# Nanobody variants against killer suppression protein HigA

The target was killer suppression protein HigA from Hyphomicrobiales, possibly a single domain of it. Its site combined helical residues near the start of the chain with strands and a loop toward the far end.

Target sequence: MELAFETFELRSICERRRAATAAIGQAAARELEQRLADLVASDDVEMLSTLFPGEILDRTPTERSIRLQAGYDIIFCASHVKTPKLPCGATDWANVSRIRITGIEPVHG

Starting nanobody (VHH) sequence: QVQLVESGGGSVQPGGSLRLSCVVSGYTFDYNAMGWFRQVPGKGLEWVSGISGSTGSTYYADSVKGRFTISQDNAKNTVYLQMNSLKPEDTAMYYCAAGVIPSRNIEAYQYWGKGTQVTVSS

A model of the two together, with the target as the first chain:
């Protein structure tokens, strides 16, 4: 799949090991690096759900997250010019091949 | 040139309430998250709460969940921490911090206030 990032700063955290480690710690930074590589290697988001059972979570009709074991959620949405949609208006994730990372947030409050 | 200034600390009895404020001035955020940390003398910094500026999602340490509420007023560039049902163990210097994501890790925050003291005692 193709990855985009909401901000330059999110891209820096996602693409640079030092920035990721400073932002979320070494364990979470390794998981982030591995999951982003898995995203790039996957054809669509439903393939991700098969590869990572229980780690891909619905947040809203248009957003999903990847849950890292080190206690962070990686939040994303579809990033198509014309977003694939189900009849109900929710994102049709089986036909999504472009996503945008919109945030990284802790799991526990 | 970003500055964070905390206020609203003070002394209260157990069960009391305080509201901390953190006013942010200077450059408008390339950093889109705020956090509260606290420190008891002789111990390290402890994460208390965080808020995402983009989503408005709020996060709390287990020790304060249900008692503390973080909120943000973008019109005033201010972040608040409402602290209810205060306990003696909440006594600490409280710091606000600004970073890219609402991380529990102190190293994720590039800007820090000087702190405001909260004392909870009989």
């Amino acid at each position: 799949m193709e990855l985009a990032f909401e901000t330059f700063e999110l891209r820096s955290i996602c693409e640079r090991r030092r920035a990721a480690t400073a932002a979320i710690g070494q364990a979470a930074a390794r998981e982030l690096e591995q999951r982003l590589a898995d995203l790039v290697a996957s054809d669509d988001v439903e393939m991700l759900s098969t590869l990572f059972p229980g780690e891909i979570l619905d947040r809203t009709p248009t957003e999903r997250s990847i849950r890292l074991q080190a206690g962070y959620d990686i939040i994303f949405c579809a990033s198509h010019v014309k977003t694939p949609k189900l009849p109900c208006g929710a994102t049709d994730w089986a036909n999504v091949s472009r996503i945008r990372i919109t945030g990284i947030e802790p799991v526990h409050g | 040139q970003v500055q964070l200034v905390e206020s609203g600390g003070g002394s209260v009895q157990p069960g009391g309430s305080l509201r901390l404020s953190c006013v942010v001035s200077g450059y408008t955020f390339d950093y889109n998250a705020m956090g509260w940390f606290r420190q008891v003398p002789g111990k390290g910094l402890e994460w208390v709460s965080g808020i995402s500026g983009s989503t408005g999602s709020t996060y709390y340490a287990d020790s304060v969940k249900g008692r503390f509420t973080i909120s943000q007023d973008n019109a005033k560039n201010t972040v608040y921490l409402q602290m209810n049902s205060l306990k003696p163990e909440d006594t600490a210097m409280y710091y606000c911090a600004a970073g890219v994501i609402p991380s529990r890790n102190i190293e994720a925050y590039q800007y820090w206030g000087k702190g405001t003291q909260v004392t909870v005692s009989s």

Both chains were numbered sequentially, without an antibody numbering scheme. Initially, the binder's CDR3 loop lay against target Glu9, Ile13, Ala22, Ala23, Tyr72 and Ile104 to Pro106, while CDR2 hydrogen-bonded to target Glu105. All structures and effects on binding were computational judgments, not measurements.

Each variant was made from, and compared with, the parent sequence, meaning the best design up to that point. Every replacement was in the binder.

1. On a quick pass, serine 103 to phenylalanine was predicted to hurt binding. This CDR3 serine had hydrogen-bonded to target Tyr72 and the backbone of target Ala23, and the variant could not be placed reliably. Phenylalanine has no hydroxyl for such bonds and may also have been too bulky.

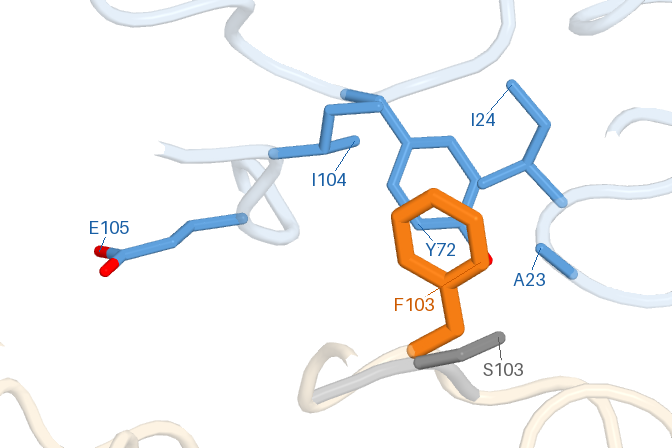
Serine 103 to phenylalanine, overlaid on the parent's pose near target Ala23 and Tyr72, with the old side chain gray, the new one orange and target residues blue. Dashes in these pictures mark polar contacts in a single prediction; the description keeps to bonds found in a majority of the models.

2. Under isoleucine 101 to leucine and glutamate 107 to histidine, both in CDR3, the modelled interface became weaker. Ile101 had packed against target Ala23 and Ile104, and Glu107 against target Ala22. No dependable binding position emerged. Leucine's different branching or histidine's ring might have fitted poorly, but their effects could not be separated.

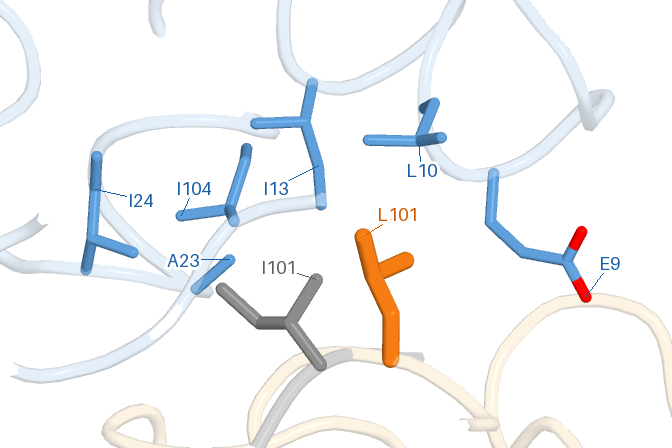
Isoleucine 101 to leucine, with target Ile13, Ala23 and Ile104.

3. Once glutamate 107 to asparagine and alanine 108 to threonine were in the sequence, expected affinity was lower. Both CDR3 positions had touched target Ala22, Ala108 through a backbone-to-backbone hydrogen bond, and Ala108 had also rested on target Ala23. The variant's placement was uncertain. Threonine's branch possibly crowded this close approach, though asparagine could also have contributed.

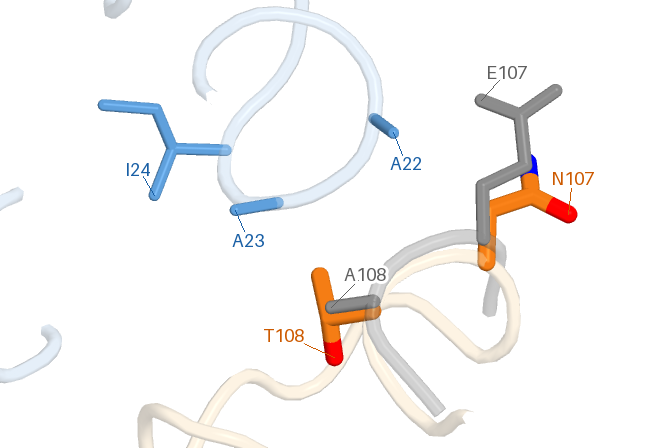
Glutamate 107 to asparagine and alanine 108 to threonine, beside target Ala22, Ala23 and Ile24.

4. Our calculations indicated that asparagine 105 to arginine with alanine 108 to leucine disfavored complex formation. Asn105, in CDR3, had hydrogen-bonded to the backbone of target Ala22, as had Ala108. Both new side chains were larger and may have been hard to accommodate against the helix, although no trustworthy complex was available to show it.

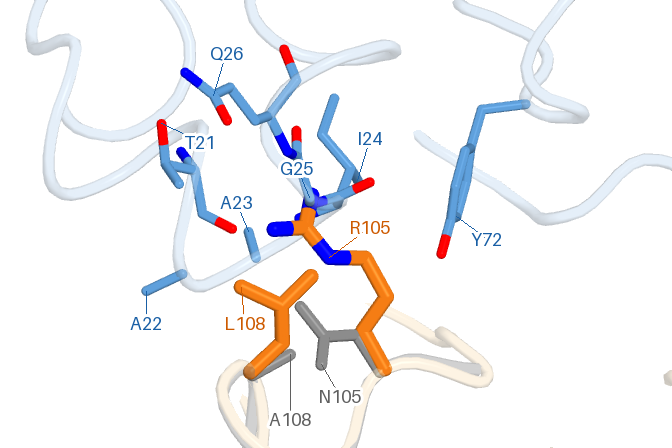
Asparagine 105 to arginine and alanine 108 to leucine, overlaid on the parent's pose near target Ala22, Ala23 and Ile24.

5. Alanine 108 to leucine alone was predicted to be a setback. The arrangement against target Ala22 and Ala23 gave way to an uncertain one. This replacement was therefore unfavorable even without the arginine, suggesting that a backbone so near the target left room for little more than a methyl group.

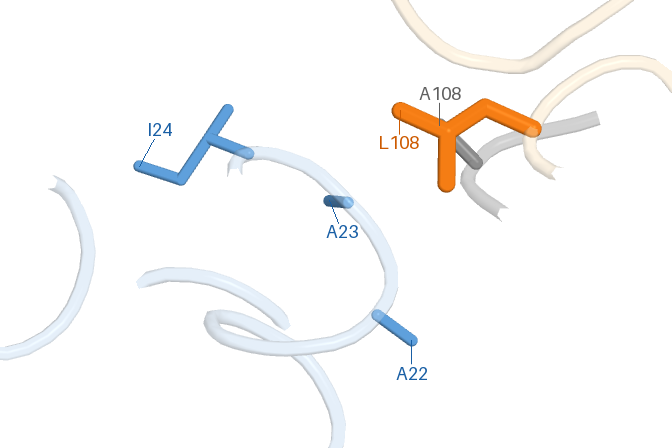
Alanine 108 to leucine, beside target Ala22, Ala23 and Ile24.

6. At first look, glutamate 107 to glycine seemed to help predicted binding. Glutamate had packed on target Ala22, whereas glycine only grazed target Ala22 and Ala23. Binder Asn105 gained packing on target Ala23 and Ile24, and binder Thr55 on target Glu105. Binder Val100 lost target Ile13, and binder Arg104 lost its hydrogen bonds to the backbone of target Ala70 and Gly71. Removing a charged side chain and adding flexibility may have let the loop settle better. This variant became the parent sequence.

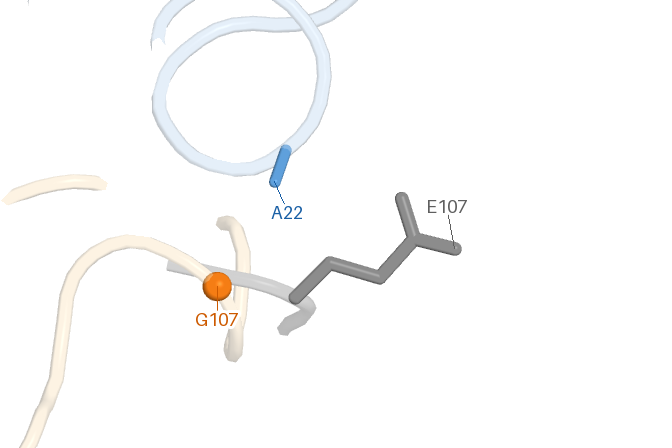
Glutamate 107 to glycine, next to target Ala22.

7. Under tyrosine 59 to arginine, the computed interface became much weaker. The CDR2 tyrosine had hydrogen-bonded to target Glu105 and packed on target Pro106 and His108. Arginine could in principle pair with the glutamate, but the variant had no well-defined position on the target, and the contacts did not explain why.

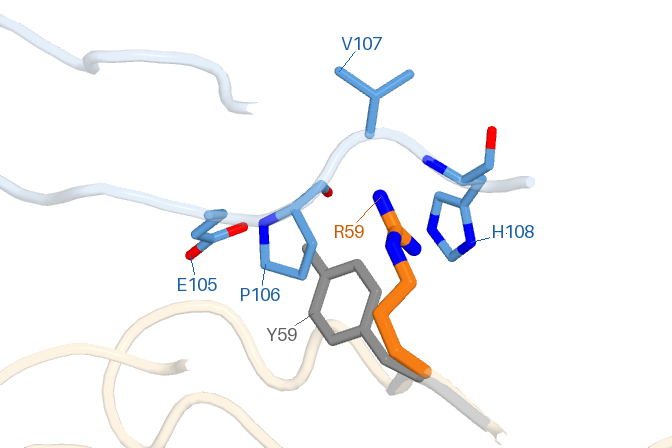
Tyrosine 59 to arginine, overlaid on the parent's pose near target Glu105, Pro106 and His108.

8. With serine 52 to aspartate in the sequence, predicted affinity was far lower. This CDR2 serine had hydrogen-bonded to target Glu105, and the variant could not be positioned with confidence. Aspartate would have put a negative charge where a donor had faced the target's carboxylate, making repulsion a plausible cause.

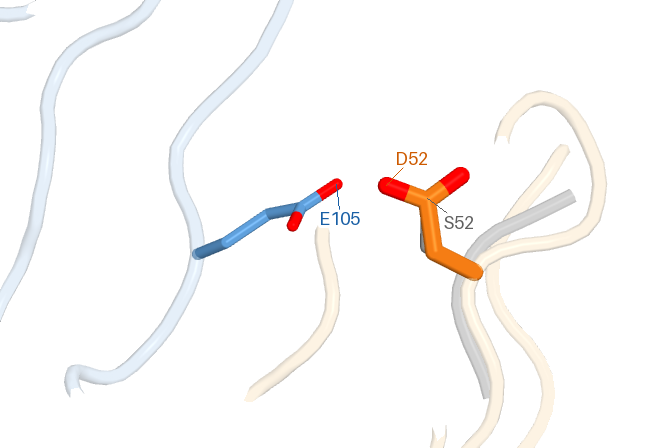
Serine 52 to aspartate, overlaid on the parent's pose beside target Glu105.

9. The calculations indicated that asparagine 105 to serine strongly disfavored complex formation. Asparagine had been packing against target Ala23 and Ile24, and no reliable complex formed in the model without it. Serine may have been too short to fill that space, or less able to support the loop's shape.

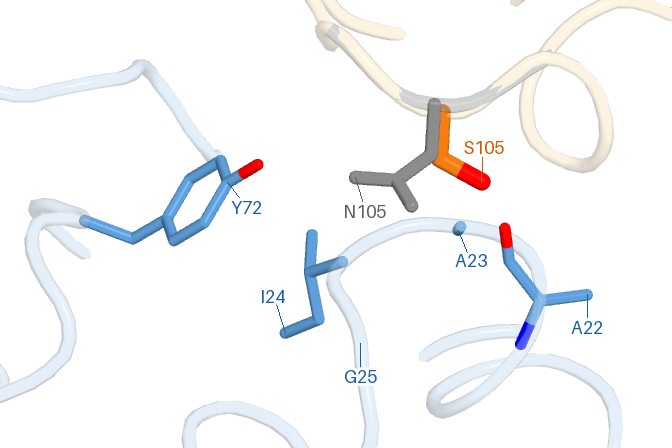
Asparagine 105 to serine, overlaid on the parent's pose near target Ala23 and Ile24.

10. Proline 102 to phenylalanine with asparagine 105 to aspartate was likely a large setback, by prediction. Pro102, in CDR3, had packed on target Glu105, and binder Asn105 on target Ala23 and Ile24. The variant's placement was unresolved. A bulky ring or a new charge against nonpolar residues could each have been responsible.

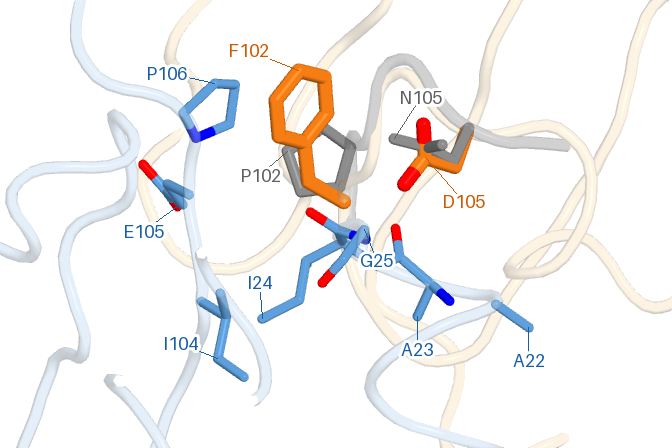
Proline 102 to phenylalanine and asparagine 105 to aspartate, overlaid on the parent's pose near target Ala23, Ile24 and Glu105.

11. On a quick pass, serine 103 to leucine seemed to hurt modelled binding badly. Serine's hydrogen bonds to target Tyr72 and the backbone of target Ala23 had persisted in the parent sequence, but the variant found no convincing fit. Like phenylalanine, leucine brought nonpolar bulk to what appeared to be a small polar niche.

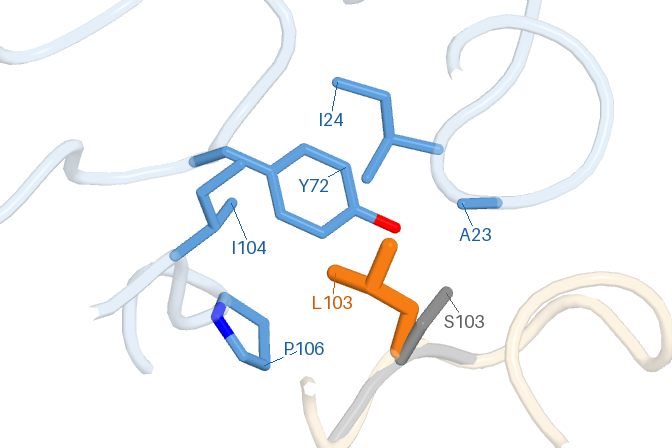
Serine 103 to leucine, overlaid on the parent's pose near target Ala23 and Tyr72.

12. Under arginine 104 to valine, the predicted interface was neither clearly stronger nor weaker. The CDR3 arginine had only brushed target Tyr72 and Pro106, and valine made no lasting contact, so this side chain apparently mattered little. Binder Ile101 gained packing on target Ile13 and Ile24, and binder Asn105 a hydrogen bond to the backbone of target Ala23, without net benefit. The parent sequence kept arginine.

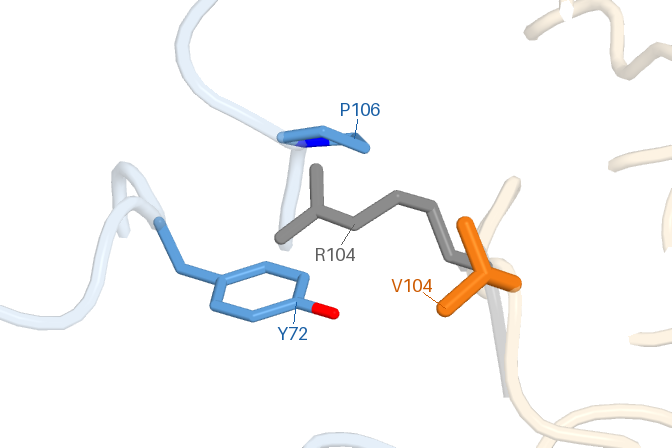
Arginine 104 to valine, with target Tyr72 and Pro106.

13. Once proline 102 to leucine was in the sequence, expected affinity was higher. Proline had packed on target Glu105. Leucine packed on both target Glu105 and Pro106 and formed a backbone-to-backbone hydrogen bond with target Ile104. Proline lacks a backbone NH, so supplying one may have allowed pairing with the target strand, provided the side chain also fitted. Binder Ile101 gained target Ile13, while binder Thr55 lost its packing on target Glu105. This variant became the parent sequence.

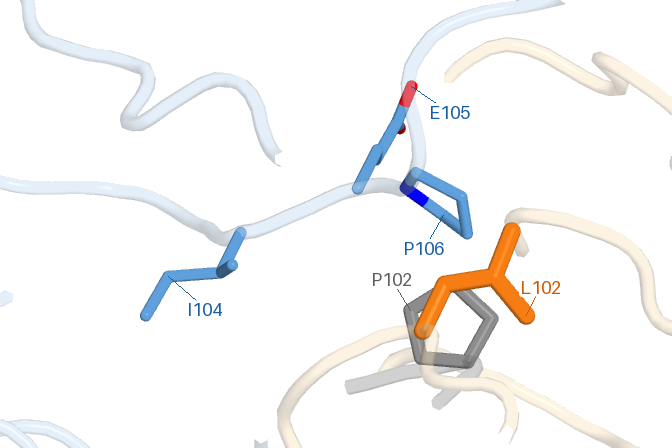
Proline 102 to leucine, alongside target Ile104, Glu105 and Pro106.

14. By our calculations, leucine 102 to phenylalanine strongly disfavored complex formation. Leucine's backbone bond and packing along target Ile104 to Pro106 gave way to an unreliable placement. Phenylalanine also has a backbone NH, so its larger, rigid ring was the likelier obstacle, consistent with variant 10.

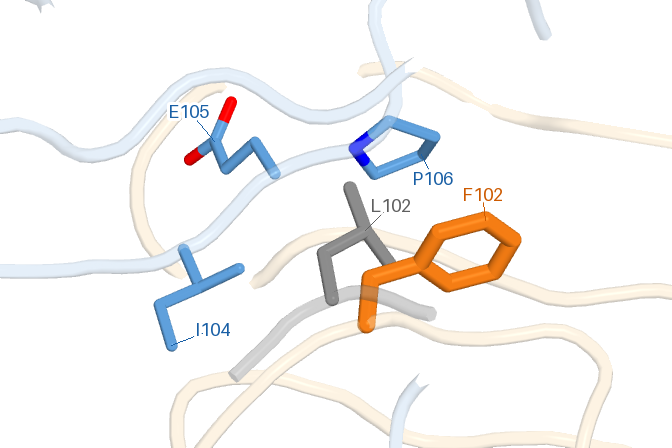
Leucine 102 to phenylalanine, alongside target Ile104, Glu105 and Pro106.

15. Serine 103 to methionine was predicted to be a major setback. Serine had still been hydrogen-bonding to target Ala23 and Tyr72, and the variant could not be seated with any certainty. Even a flexible nonpolar chain did not substitute, again pointing to a need for small size, a hydroxyl or both.

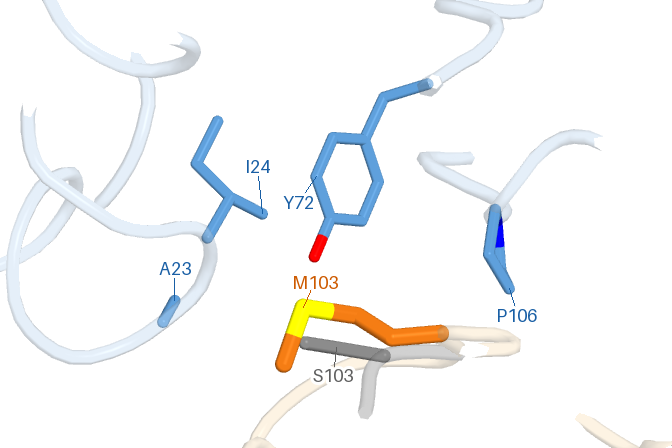
Serine 103 to methionine, near target Ala23 and Tyr72.

16. At first look, tyrosine 59 to arginine with isoleucine 101 to valine seemed to help predicted binding. Tyrosine had hydrogen-bonded to target Glu105 and His108 and packed on target Pro106 and His108. Arginine formed a salt bridge with target Glu105, hydrogen-bonded to the backbone of target Pro106, and packed on target Pro106 and Gly109. Valine kept isoleucine's packing on target Ile13 and Ile104.

Binder Ser57 gained a hydrogen bond to target Glu105 as binder Ser52 lost its own. Binder Tyr31 gained packing on target Glu6, and binder Val100 regained target Ile13. The same arginine had fared much worse in variant 7, so its effect apparently depended on Val101, Leu102 or both. Neither new replacement could be credited alone, and both were kept.

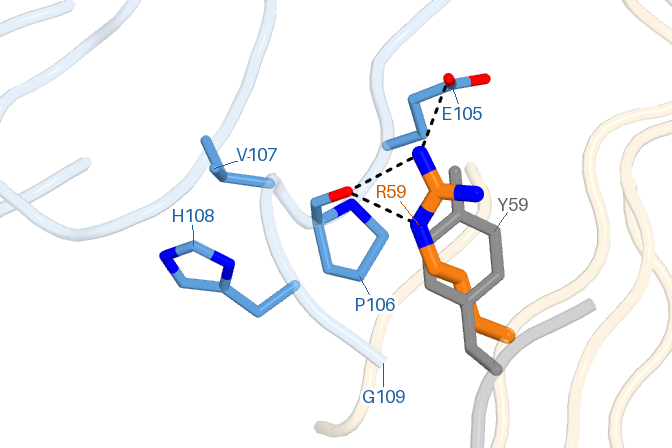
Tyrosine 59 to arginine, with target Glu105, Pro106, His108 and Gly109.

Variant 16 was the best design overall, carrying Arg59, Val101, Leu102 and Gly107. Its predicted binding was far better than that of the starting nanobody, although confidence in the modelled interface was only moderate.

Final sequence: QVQLVESGGGSVQPGGSLRLSCVVSGYTFDYNAMGWFRQVPGKGLEWVSGISGSTGSTRYADSVKGRFTISQDNAKNTVYLQMNSLKPEDTAMYYCAAGVVLSRNIGAYQYWGKGTQVTVSS

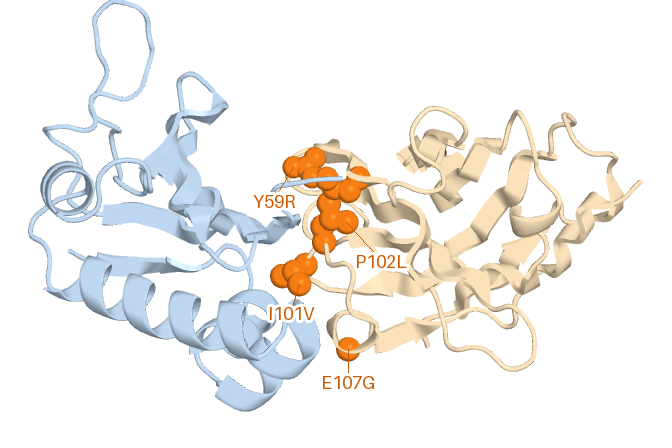
The whole final complex, with the target pale blue, the binder pale orange and the side chains that differ from the start as orange spheres.

Overall, the predictions favored a closely fitting CDR3 with modest side chains. Binder Val100 and Val101 covered the largely nonpolar patch at target Leu10, Ile13 and Ile104. Binder position 102 did best as leucine, bonding to the backbone of target Ile104 and packing on target Glu105 and Pro106. Binder position 103 favored serine, with its hydrogen bonds to target Ala23 and Tyr72. Near target Ala22 and Ala23, the preferred binder residues were Asn105, Gly107 and the small Ala108, while binder position 104 tolerated either arginine or valine.

Around target Glu105, the predictions favored hydrogen-bond donors in CDR2, namely Thr55, Ser57 and Arg59, though the arginine was favorable only alongside Val101 and Leu102. They disfavored a negative charge at binder position 52, phenylalanine at 102, larger nonpolar side chains at 103, shortening 105 to serine and added bulk at 108.